# Editing a nanobody against a CBS domain protein

The target is a CBS domain-containing protein from Desulfuromonas: MDVSTCMRKTVVLAEPDCDFVCLLHKIAAPTPRLAYIVNKDRTLIGVVSARDLLKEVMPSYMNAHLARSISDGADYLKRQAEKARHRCARDIMVKKVISLHPHHQLLQADAIFAERGFNTLPVVDVDNKIIGEITRVDILVHLIGDPFTYNYDGVMDLSQ

The starting binder is a nanobody (VHH): QVQLVESGGGLVQAGGSLRLSCAASGRTLSLYTMAWFRQAPGKEREFVAAVNQNGRTKYADSVKGRFTISRDNAKNTVFLQMNSLKPEDTAVYYCAATPYSNLDLDEEDYDYWGQGTQVTVSS

Predicted starting complex, target first:
């Protein structure tokens, strides 16, 4: 049983010059995703998460003391967001990439998730072109063997 | 956990050849970029060669054309073929592994290391 049996073939792609707003649009879709940064030939060169975008605006090491030294938190965040708008995917992306191949065995692939604390990894072919992604949840759903057929509402609207 | 064990080191005359092996256990090598580093006495450890999961390779300039890195995923083993050996190739050679697929990684990016095997090139 290998990665090809569980991987998703729909992924979010972005070019290196996709700017902050472009990335936000791609990641903030109804289901938050990772954006895979690719060259024109779909060679994978980096990854951008919501956490990476937040680092451009919010101090990742902010403590309560540093936050109180800012006279107006909302104005500070607005100014940081304006600065971030000019950053591109090549500037924001994580360049050290861990990827899987479709023929990797699921148990061995899950060891990488556990070792590094990842929940999602890209799947690439022998030319390092992205062909999908796989999550630990995808592995679990595959191991159960059936899609859920319960009357289960996964999303509730609480704006009442 | 990956365990790496190097073998094939030894004494060889200048101009000779030697083939190093690195056997892995615990996980399949196909998940990792594999590399060789070396350290001569009194010097910092230096990059020699790497082969990533896709079979792409990188070599240090000092060994290009003389050394060939290869992997055999079925045997869970990585090799370093060293030809035209020089006395300056004398070092302890280390096998290393990382799940990153980048070839321009620093030694700090490698998670797993072997114990090393001595290569001595006599003039």
């Amino acid at each position: 049983m290998d990665v090809s049996t569980c991987m998703r073939k729909t992924v979010v792609l972005a070019e290196p010059d996709c700017d902050f707003v472009c990335l936000l649009h791609k990641i903030a879709a109804p289901t938050p995703r990772l954006a895979y940064i690719v060259n024109k030939d779909r060679t994978l060169i980096g990854v951008v998460s919501a956490r990476d975008l937040l680092k451009e605006v919010m101090p990742s090491y902010m403590n309560a003391h540093l936050a109180r030294s800012i006279s107006d938190g909302a104005d500070y965040l607005k100014r940081q967001a304006e600065k971030a708008r000019h950053r591109c995917a090549r500037d924001i992306m994580v360049k050290k990439v861990i990827s899987l191949h479709p023929h990797h065995q699921l148990l061995q692939a899950d060891a990488i998730f556990a070792e590094r604390g990842f929940n999602t990894l890209p799947v690439v072919d022998v030319d390092n072109k992205i062909i999908g992604e796989i999550t630990r949840v995808d592995i679990l759903v595959h191991l159960i063997g059936d899609p859920f057929t319960y009357n289960y509402d996964g999303v509730m609207d609480l704006s009442q | 956990q990956v365990q790496l064990v190097e073998s094939g080191g030894g004494l060889v005359q200048a101009g000779g050849s030697l083939r190093l092996s690195c056997a892995a256990s615990g996980r399949t090598l196909s998940l990792y970029t594999m590399a060789w580093f070396r350290q001569a006495p009194g010097k910092e450890r230096e990059f020699v060669a790497a082969v990533n999961q896709n079979g792409r390779t990188k070599y240090a300039d000092s060994v290009k054309g003389r050394f060939t890195i290869s992997r055999d995923n079925a045997k869970n083993t990585v090799f370093l073929q060293m030809n035209s050996l020089k006395p300056e190739d004398t070092a302890v050679y280390y096998c290393a592994a990382t799940p990153y697929s980048n070839l321009d990684l620093d030694e700090e990016d490698y998670d797993y290391w072997g114990q090393g095997t001595q290569v001595t090139v006599s003039s």

The site in question spans the target's loop from Lys95 to His104, the helix running from Gln108 to Arg116, and a strand and loop from Val124 to Asn128. Both chains are numbered sequentially, with no antibody numbering scheme.

Every structure and every effect on binding here is computed, not measured. Each mutant is built on the best design so far, the incumbent, and compared with it. The first incumbent is the starting nanobody, which has no reliably modelled position on the target.

## Mutant 1: Asn54Ile and Pro99Phe

With Asn54Ile in CDR2 and Pro99Phe in CDR3, predicted recognition of the target is about equal to the incumbent's. Ile54 lies against the target's His101, Val126 and Asn128, and Phe99 against its Ile98, Ile112, Glu115 and Arg116. Both greasy side chains find plausible homes, but the contacts bring no clear gain, and neither edit is kept.

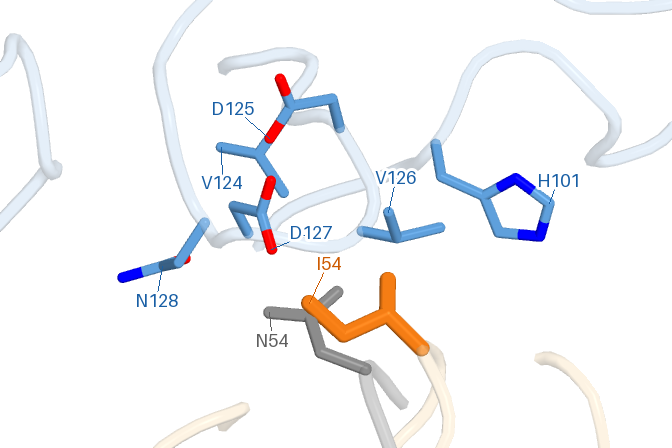
Asn54Ile near the target's His101, Val126 and Asn128, with the old side chain gray, the new one orange and target residues blue. These views use one predicted model apiece and draw its polar contacts as dashes; the text follows the consensus of the predictions, so the two can differ.

## Mutant 2: Thr28Ala and Pro99Glu

Next to the incumbent, the variant with Thr28Ala in CDR1 and Pro99Glu is predicted to bind worse. One edit trims a side chain and the other adds a negative charge. Neither design docks convincingly, so contacts cannot explain the loss.

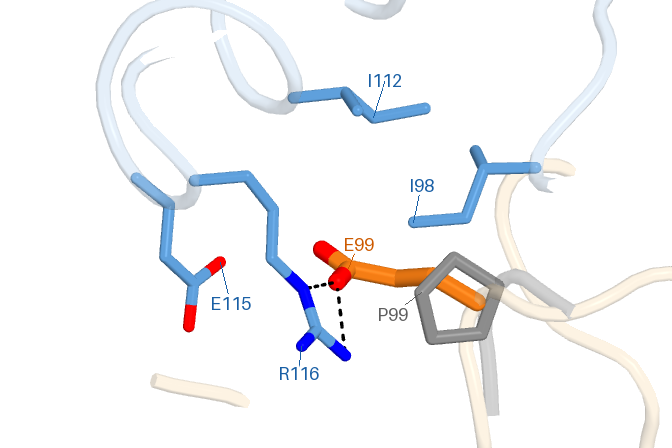
Pro99Glu with the target's Ile98, Ile112, Glu115 and Arg116.

## Mutant 3: Ser30Asn, Leu31Tyr and Asp111Glu

Under Ser30Asn and Leu31Tyr in CDR1, plus Asp111Glu in CDR3, predicted affinity goes down. All three side chains grow, but without a dependable model of the complex we cannot tell whether size is the problem.

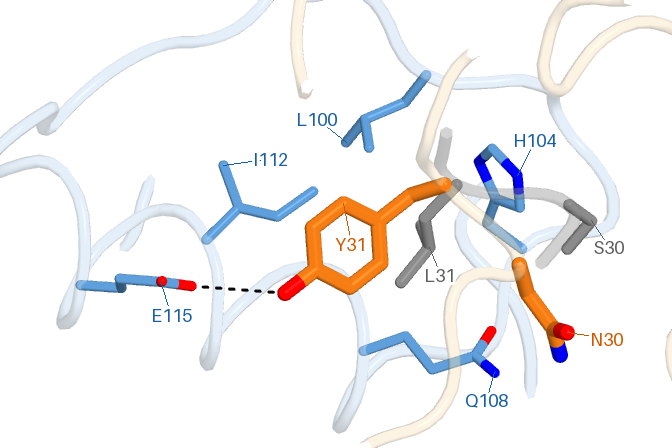
Leu31Tyr and Ser30Asn with the target's His104, Gln108 and Ile112.

## Mutant 4: Asn54Asp, Pro99Asn and Tyr112Phe

If the binder takes on Asn54Asp, Pro99Asn and Tyr112Phe, its engagement with the target is expected to be impaired. CDR2 gains a charge, while CDR3 loses a rigid proline and a hydroxyl. The binder's placement remains uncertain, leaving the cause open.

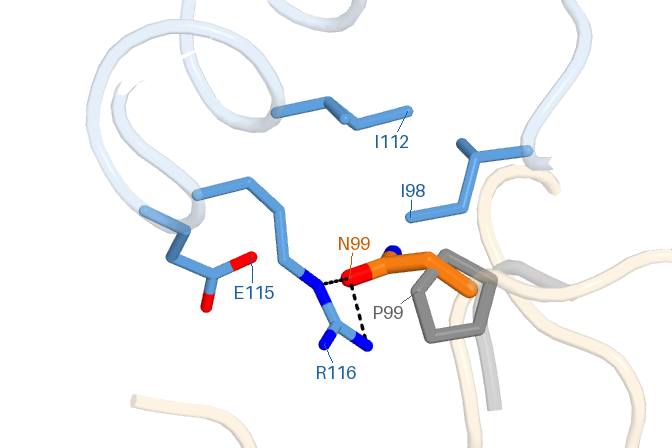
Pro99Asn with the target's Ile98, Ile112, Glu115 and Arg116.

## Mutant 5: Gln53Arg

The Gln53Arg variant loses predicted affinity. This lone edit shows that a long, positive side chain is unhelpful at this CDR2 position in the starting design, though there are no trustworthy contacts to say why.

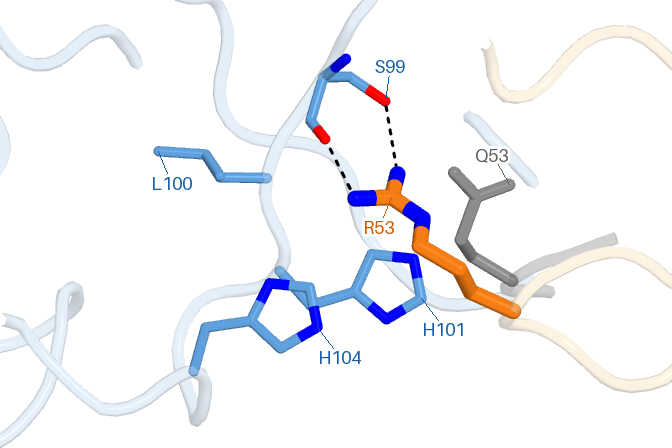
Gln53Arg with the target's Ser99, Leu100, His101 and His104.

## Mutant 6: Thr28His, Gln53Asn and Asn54Ile

With Thr28His, Gln53Asn and Asn54Ile, predicted recognition is greatly improved, and the binder now takes a defined position. His28 rests on the target's Gln108. Asn53 hydrogen-bonds to the backbone of the target's Ser99 and lies against its His104, which it also engages through its own backbone. Ile54 covers the target's His101 and Val126.

A short amide may suit the nearby target backbone, and isoleucine is a natural partner for valine. Still, no edit can take sole credit, and Ile54 was present in mutant 1 without a gain. All three carry forward in the new incumbent.

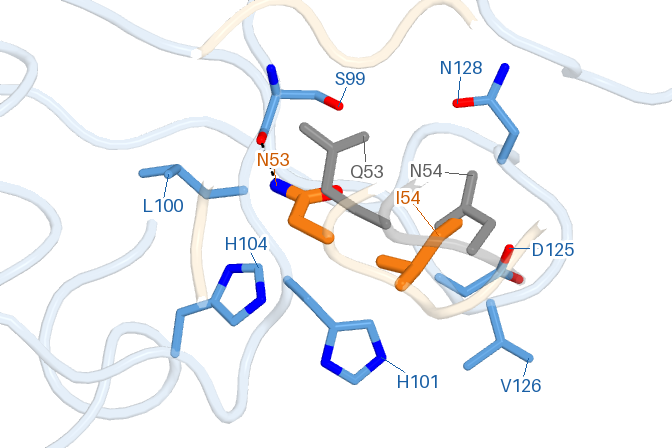
Asn54Ile and Gln53Asn with the target's Ser99, His101, His104 and Val126.

## Mutant 7: His28Tyr, Leu31Met and Asp109Tyr

The variant with His28Tyr, Leu31Met and Asp109Tyr is predicted to bind far worse than the incumbent. Previously, His28 touched the target's Gln108, Leu31 nestled among its Leu100, His104, Gln108, Ala109 and Ile112, and CDR3's Asp109 formed a salt bridge with its Lys96. Now the docking becomes unreliable. Tyrosine cannot replace that charge pairing, but either CDR1 edit could also be responsible.

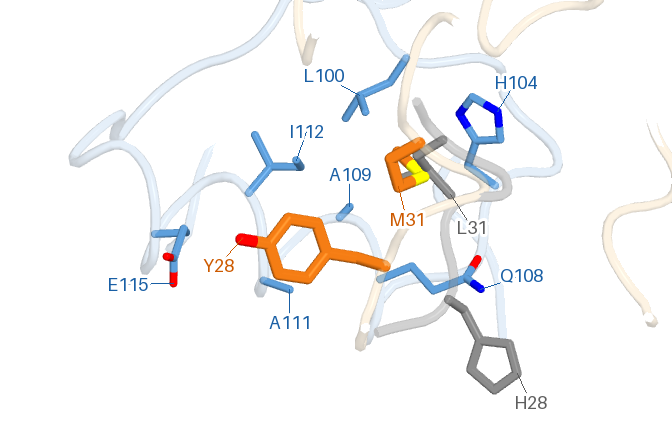
Leu31Met and His28Tyr with the target's Leu100, His104, Gln108 and Ile112.

## Mutant 8: Ser101Thr

Under Ser101Thr in CDR3, predicted affinity goes up. Ser101 already pairs backbone to backbone with the target's Val97 and hydrogen-bonds to its Ser99. Thr101 keeps these bonds, adds another to the Val97 backbone and presses against Ser99.

Threonine retains the hydroxyl and adds a methyl group, which probably fills space and steadies the pairing. Although the binder's His28 loses touch with the target's Gln108, this becomes the incumbent.

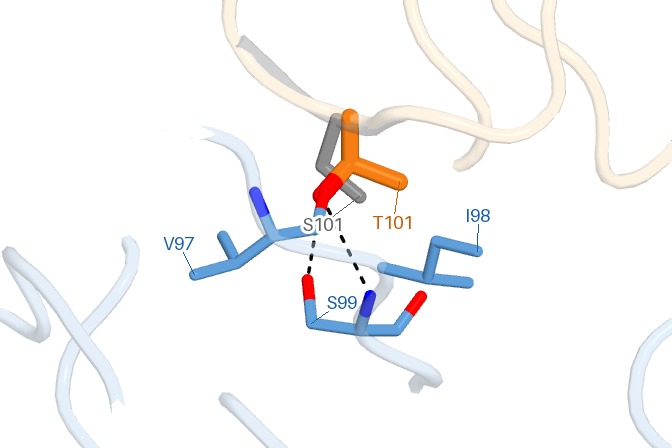
Ser101Thr with the target's Val97, Ile98 and Ser99.

## Mutant 9: Leu31Ile

If the binder takes on Leu31Ile, its predicted engagement is roughly preserved. Ile31 keeps leucine's contacts with the target's His104, Gln108 and Ile112 but leaves Ala109. Nearby, the binder's Arg27, His28 and Ser30 pick up contacts with the target's Ala111, Gln108 and His104, respectively, while Thr101 loses its bond to the target's Ser99 backbone. These changes may cancel out, and the edit is not kept.

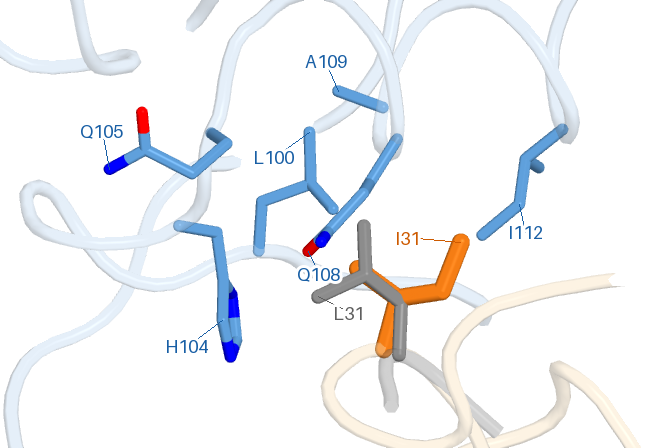
Leu31Ile with the target's His104, Gln108, Ala109 and Ile112.

## Mutant 10: Tyr100His, Thr101Asn and Asn102Gln

The variant with Tyr100His, Thr101Asn and Asn102Gln loses a great deal of predicted affinity. In the incumbent, Tyr100 lies along the target's Lys96, Val97 and Ile98, Thr101 bonds to its Val97 and Ser99, and Asn102 bonds to the backbone of its Lys95 and Val97.

The mutant has no settled binding position. Hydrogen bonds need precise geometry, so even polar replacements may put this stretch out of register, though the blame cannot be divided among them.

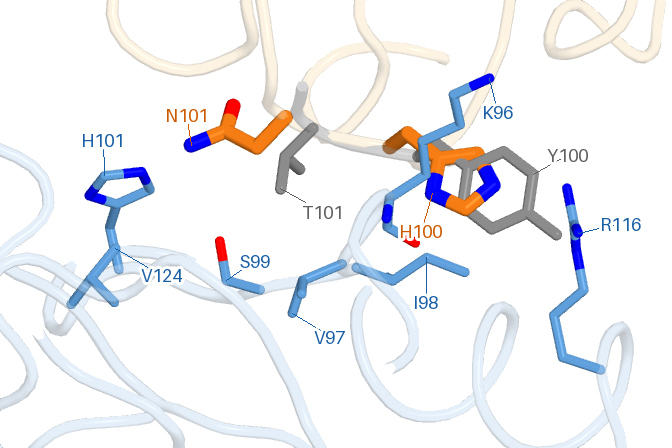
Tyr100His and Thr101Asn with the target's Lys96, Val97, Ile98 and Ser99.

## Mutant 11: Pro99Phe

With Pro99Phe alone, predicted recognition is poorer than in the incumbent. Proline touches the target's Ile98 and Arg116, and the larger ring extends to Ile112 and Glu115 as well. The binder's His28 regains the target's Gln108, but its Tyr32 loses a hydrogen bond to Glu115 and its Thr101 loses one to the Ser99 backbone. In this setting, fitting the ring in may cost more than its extra reach returns.

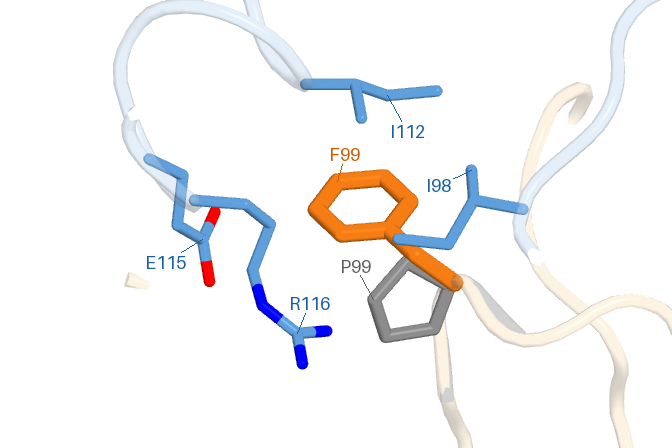
Pro99Phe with the target's Ile98, Ile112, Glu115 and Arg116.

## Mutant 12: Thr98Gln and Thr101Leu

Next to the incumbent, the variant with Thr98Gln and Thr101Leu is predicted to bind far worse. Thr98 only grazes the target's Arg116, whereas Thr101 is closely bonded to its Val97 and Ser99. After the edits, the binder cannot be placed with confidence. Leucine's bulk and lack of a hydroxyl are plausible causes, but Gln98 may contribute.

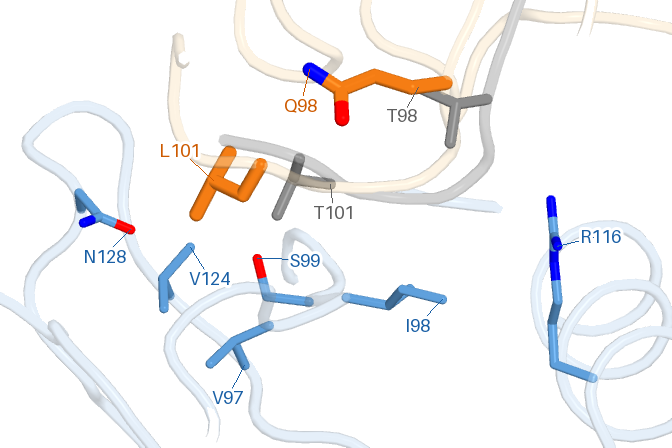
Thr101Leu and Thr98Gln with the target's Val97, Ser99 and Arg116.

## Mutant 13: Pro99Glu and Asp109Trp

Under Pro99Glu and Asp109Trp, predicted affinity falls sharply. Glu99 gives up proline's contact with the target's Ile98 and forms a salt bridge with Arg116, but it also sits close to the negative Glu115. The binder's Tyr32 and Tyr112 both lose hydrogen bonds to that glutamate.

Trp109 still touches the target's Lys96 but cannot make aspartate's salt bridge. Repulsion at one position and lost attraction at the other could both matter.

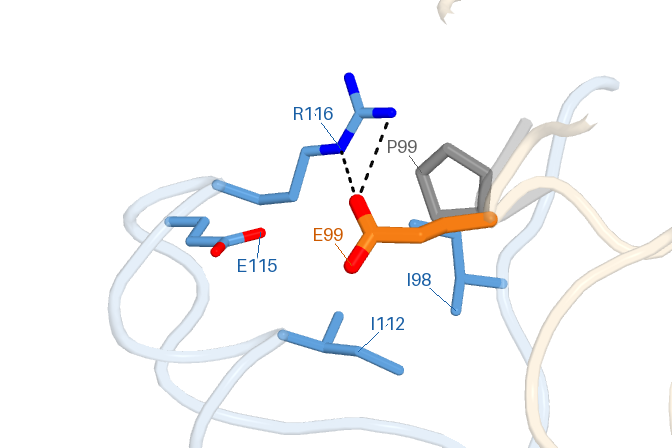
Pro99Glu with the target's Ile98, Ile112, Glu115 and Arg116.

## Mutant 14: Leu31Ile and Pro99Phe

If the binder takes on Leu31Ile and Pro99Phe together, its engagement is expected to be enhanced. Ile31 again meets the target's His104, Gln108 and Ile112, while Phe99 extends proline's reach to Ile112 and Glu115. The binder's Arg27, His28 and Ser30 gain the contacts seen in mutant 9. Its Tyr32, Tyr100 and Thr101 lose links to the target's Glu115, Val97 and Ser99 backbone, respectively.

Separately, these edits were neutral and harmful, and the contacts do not fully explain the reversal. Both residues touch the target's Ile112, so perhaps isoleucine's shape accommodates the ring better than leucine's. The pair carries forward in the new incumbent.

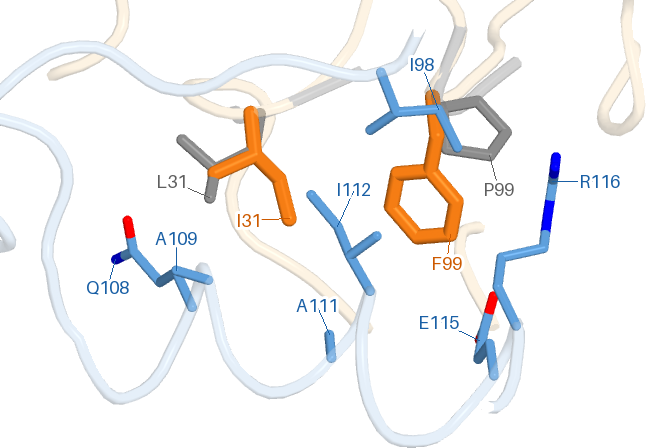
Leu31Ile and Pro99Phe with the target's Ile98, Gln108, Ile112, Glu115 and Arg116.

## Mutant 15: Ile31Leu, Ile54Asn and Phe99Glu

The variant with Ile31Leu, Ile54Asn and Phe99Glu loses much predicted affinity. Leu31 keeps the same partners, but the neighboring CDR1 contacts just gained disappear. Asn54 hydrogen-bonds to the target's His101 while giving up Val124 and Asn128. Glu99 leaves the target's Ile112 and again pairs with Arg116 close to Glu115.

The binder's Tyr100 and Thr101 recover their lost links, which apparently cannot offset the reduced hydrophobic cover and the charge conflict. No single edit is isolated here.

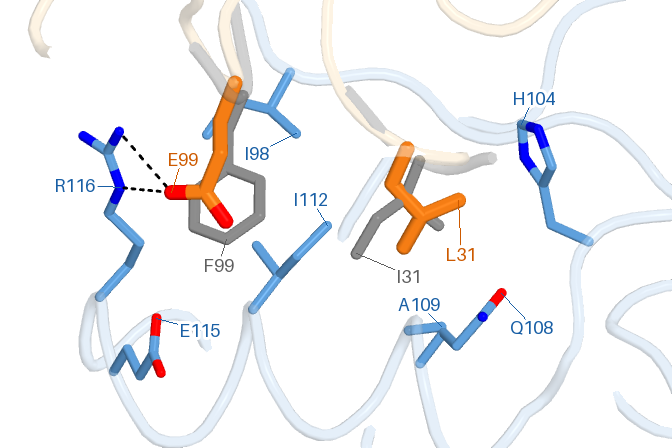
Phe99Glu and Ile31Leu with the target's Ile98, Gln108, Ile112, Glu115 and Arg116.

## Mutant 16: Lys58Asn

With Lys58Asn in CDR2, predicted recognition is about equal to the incumbent's. Neither side chain makes lasting contact with the target, which likely explains why removing the charge matters little. Lys58 stays.

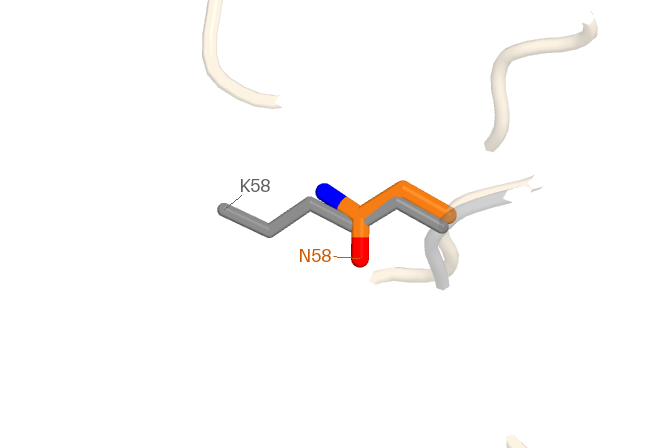
Lys58Asn, with no target residue close enough to be drawn.

## Mutant 17: Tyr112Asn

Next to the incumbent, the Tyr112Asn variant is predicted to bind about equally well. Tyr112 hydrogen-bonds to the target's Glu115, whereas the shorter asparagine holds no steady contact. That bond seems dispensable, but removing it gains nothing, so Tyr112 stays.

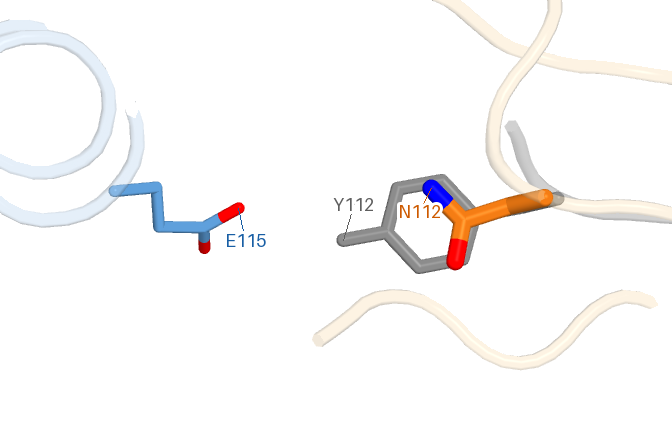
Tyr112Asn with the target's Glu115.

## What this target wants

The best design overall is mutant 14: QVQLVESGGGLVQAGGSLRLSCAASGRHLSIYTMAWFRQAPGKEREFVAAVNNIGRTKYADSVKGRFTISRDNAKNTVFLQMNSLKPEDTAVYYCAATFYTNLDLDEEDYDYWGQGTQVTVSS

It carries Thr28His, Leu31Ile, Gln53Asn, Asn54Ile, Pro99Phe and Ser101Thr. It is predicted to bind far better than the starting nanobody, with moderate confidence in the modelled interface.

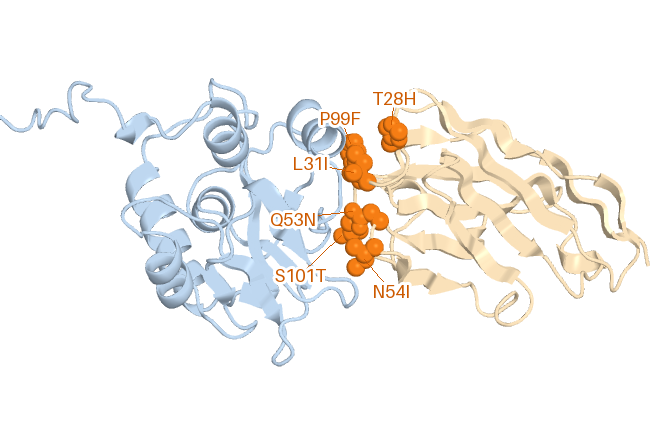
The final complex, with the target pale blue, the binder pale orange and the side chains that differ from the start as orange spheres.

Along the target's Lys95 to Ser99, the predictions favor a close-fitting CDR3: aromatic Tyr100, the small, hydroxyl-bearing Thr101, and Asn102 bonding to the backbone. The binder's Leu105 and negatively charged Asp109 meet the target's Lys96.

Around the target's Ile112, they favor hydrophobic Ile31 and Phe99 as a pair. The binder's His28 and Ser30 engage the helix at Gln108, while its Arg27 and Asp111 form salt bridges with the target's Glu115 and Arg116, respectively. In CDR2, the preferred combination is a short amide at 53, near the target's Ser99 and His104, and a branched hydrophobe at 54, over its His101, Val124 and Val126.

The predictions disfavor Arg53, at least in the starting design, and Phe99 beside Leu31. Glu99, aromatic replacements for Asp109 and larger residues in place of Thr101 also look best avoided, though each was tried only alongside other edits. Binder positions 58 and 112 tolerate asparagine with little predicted effect.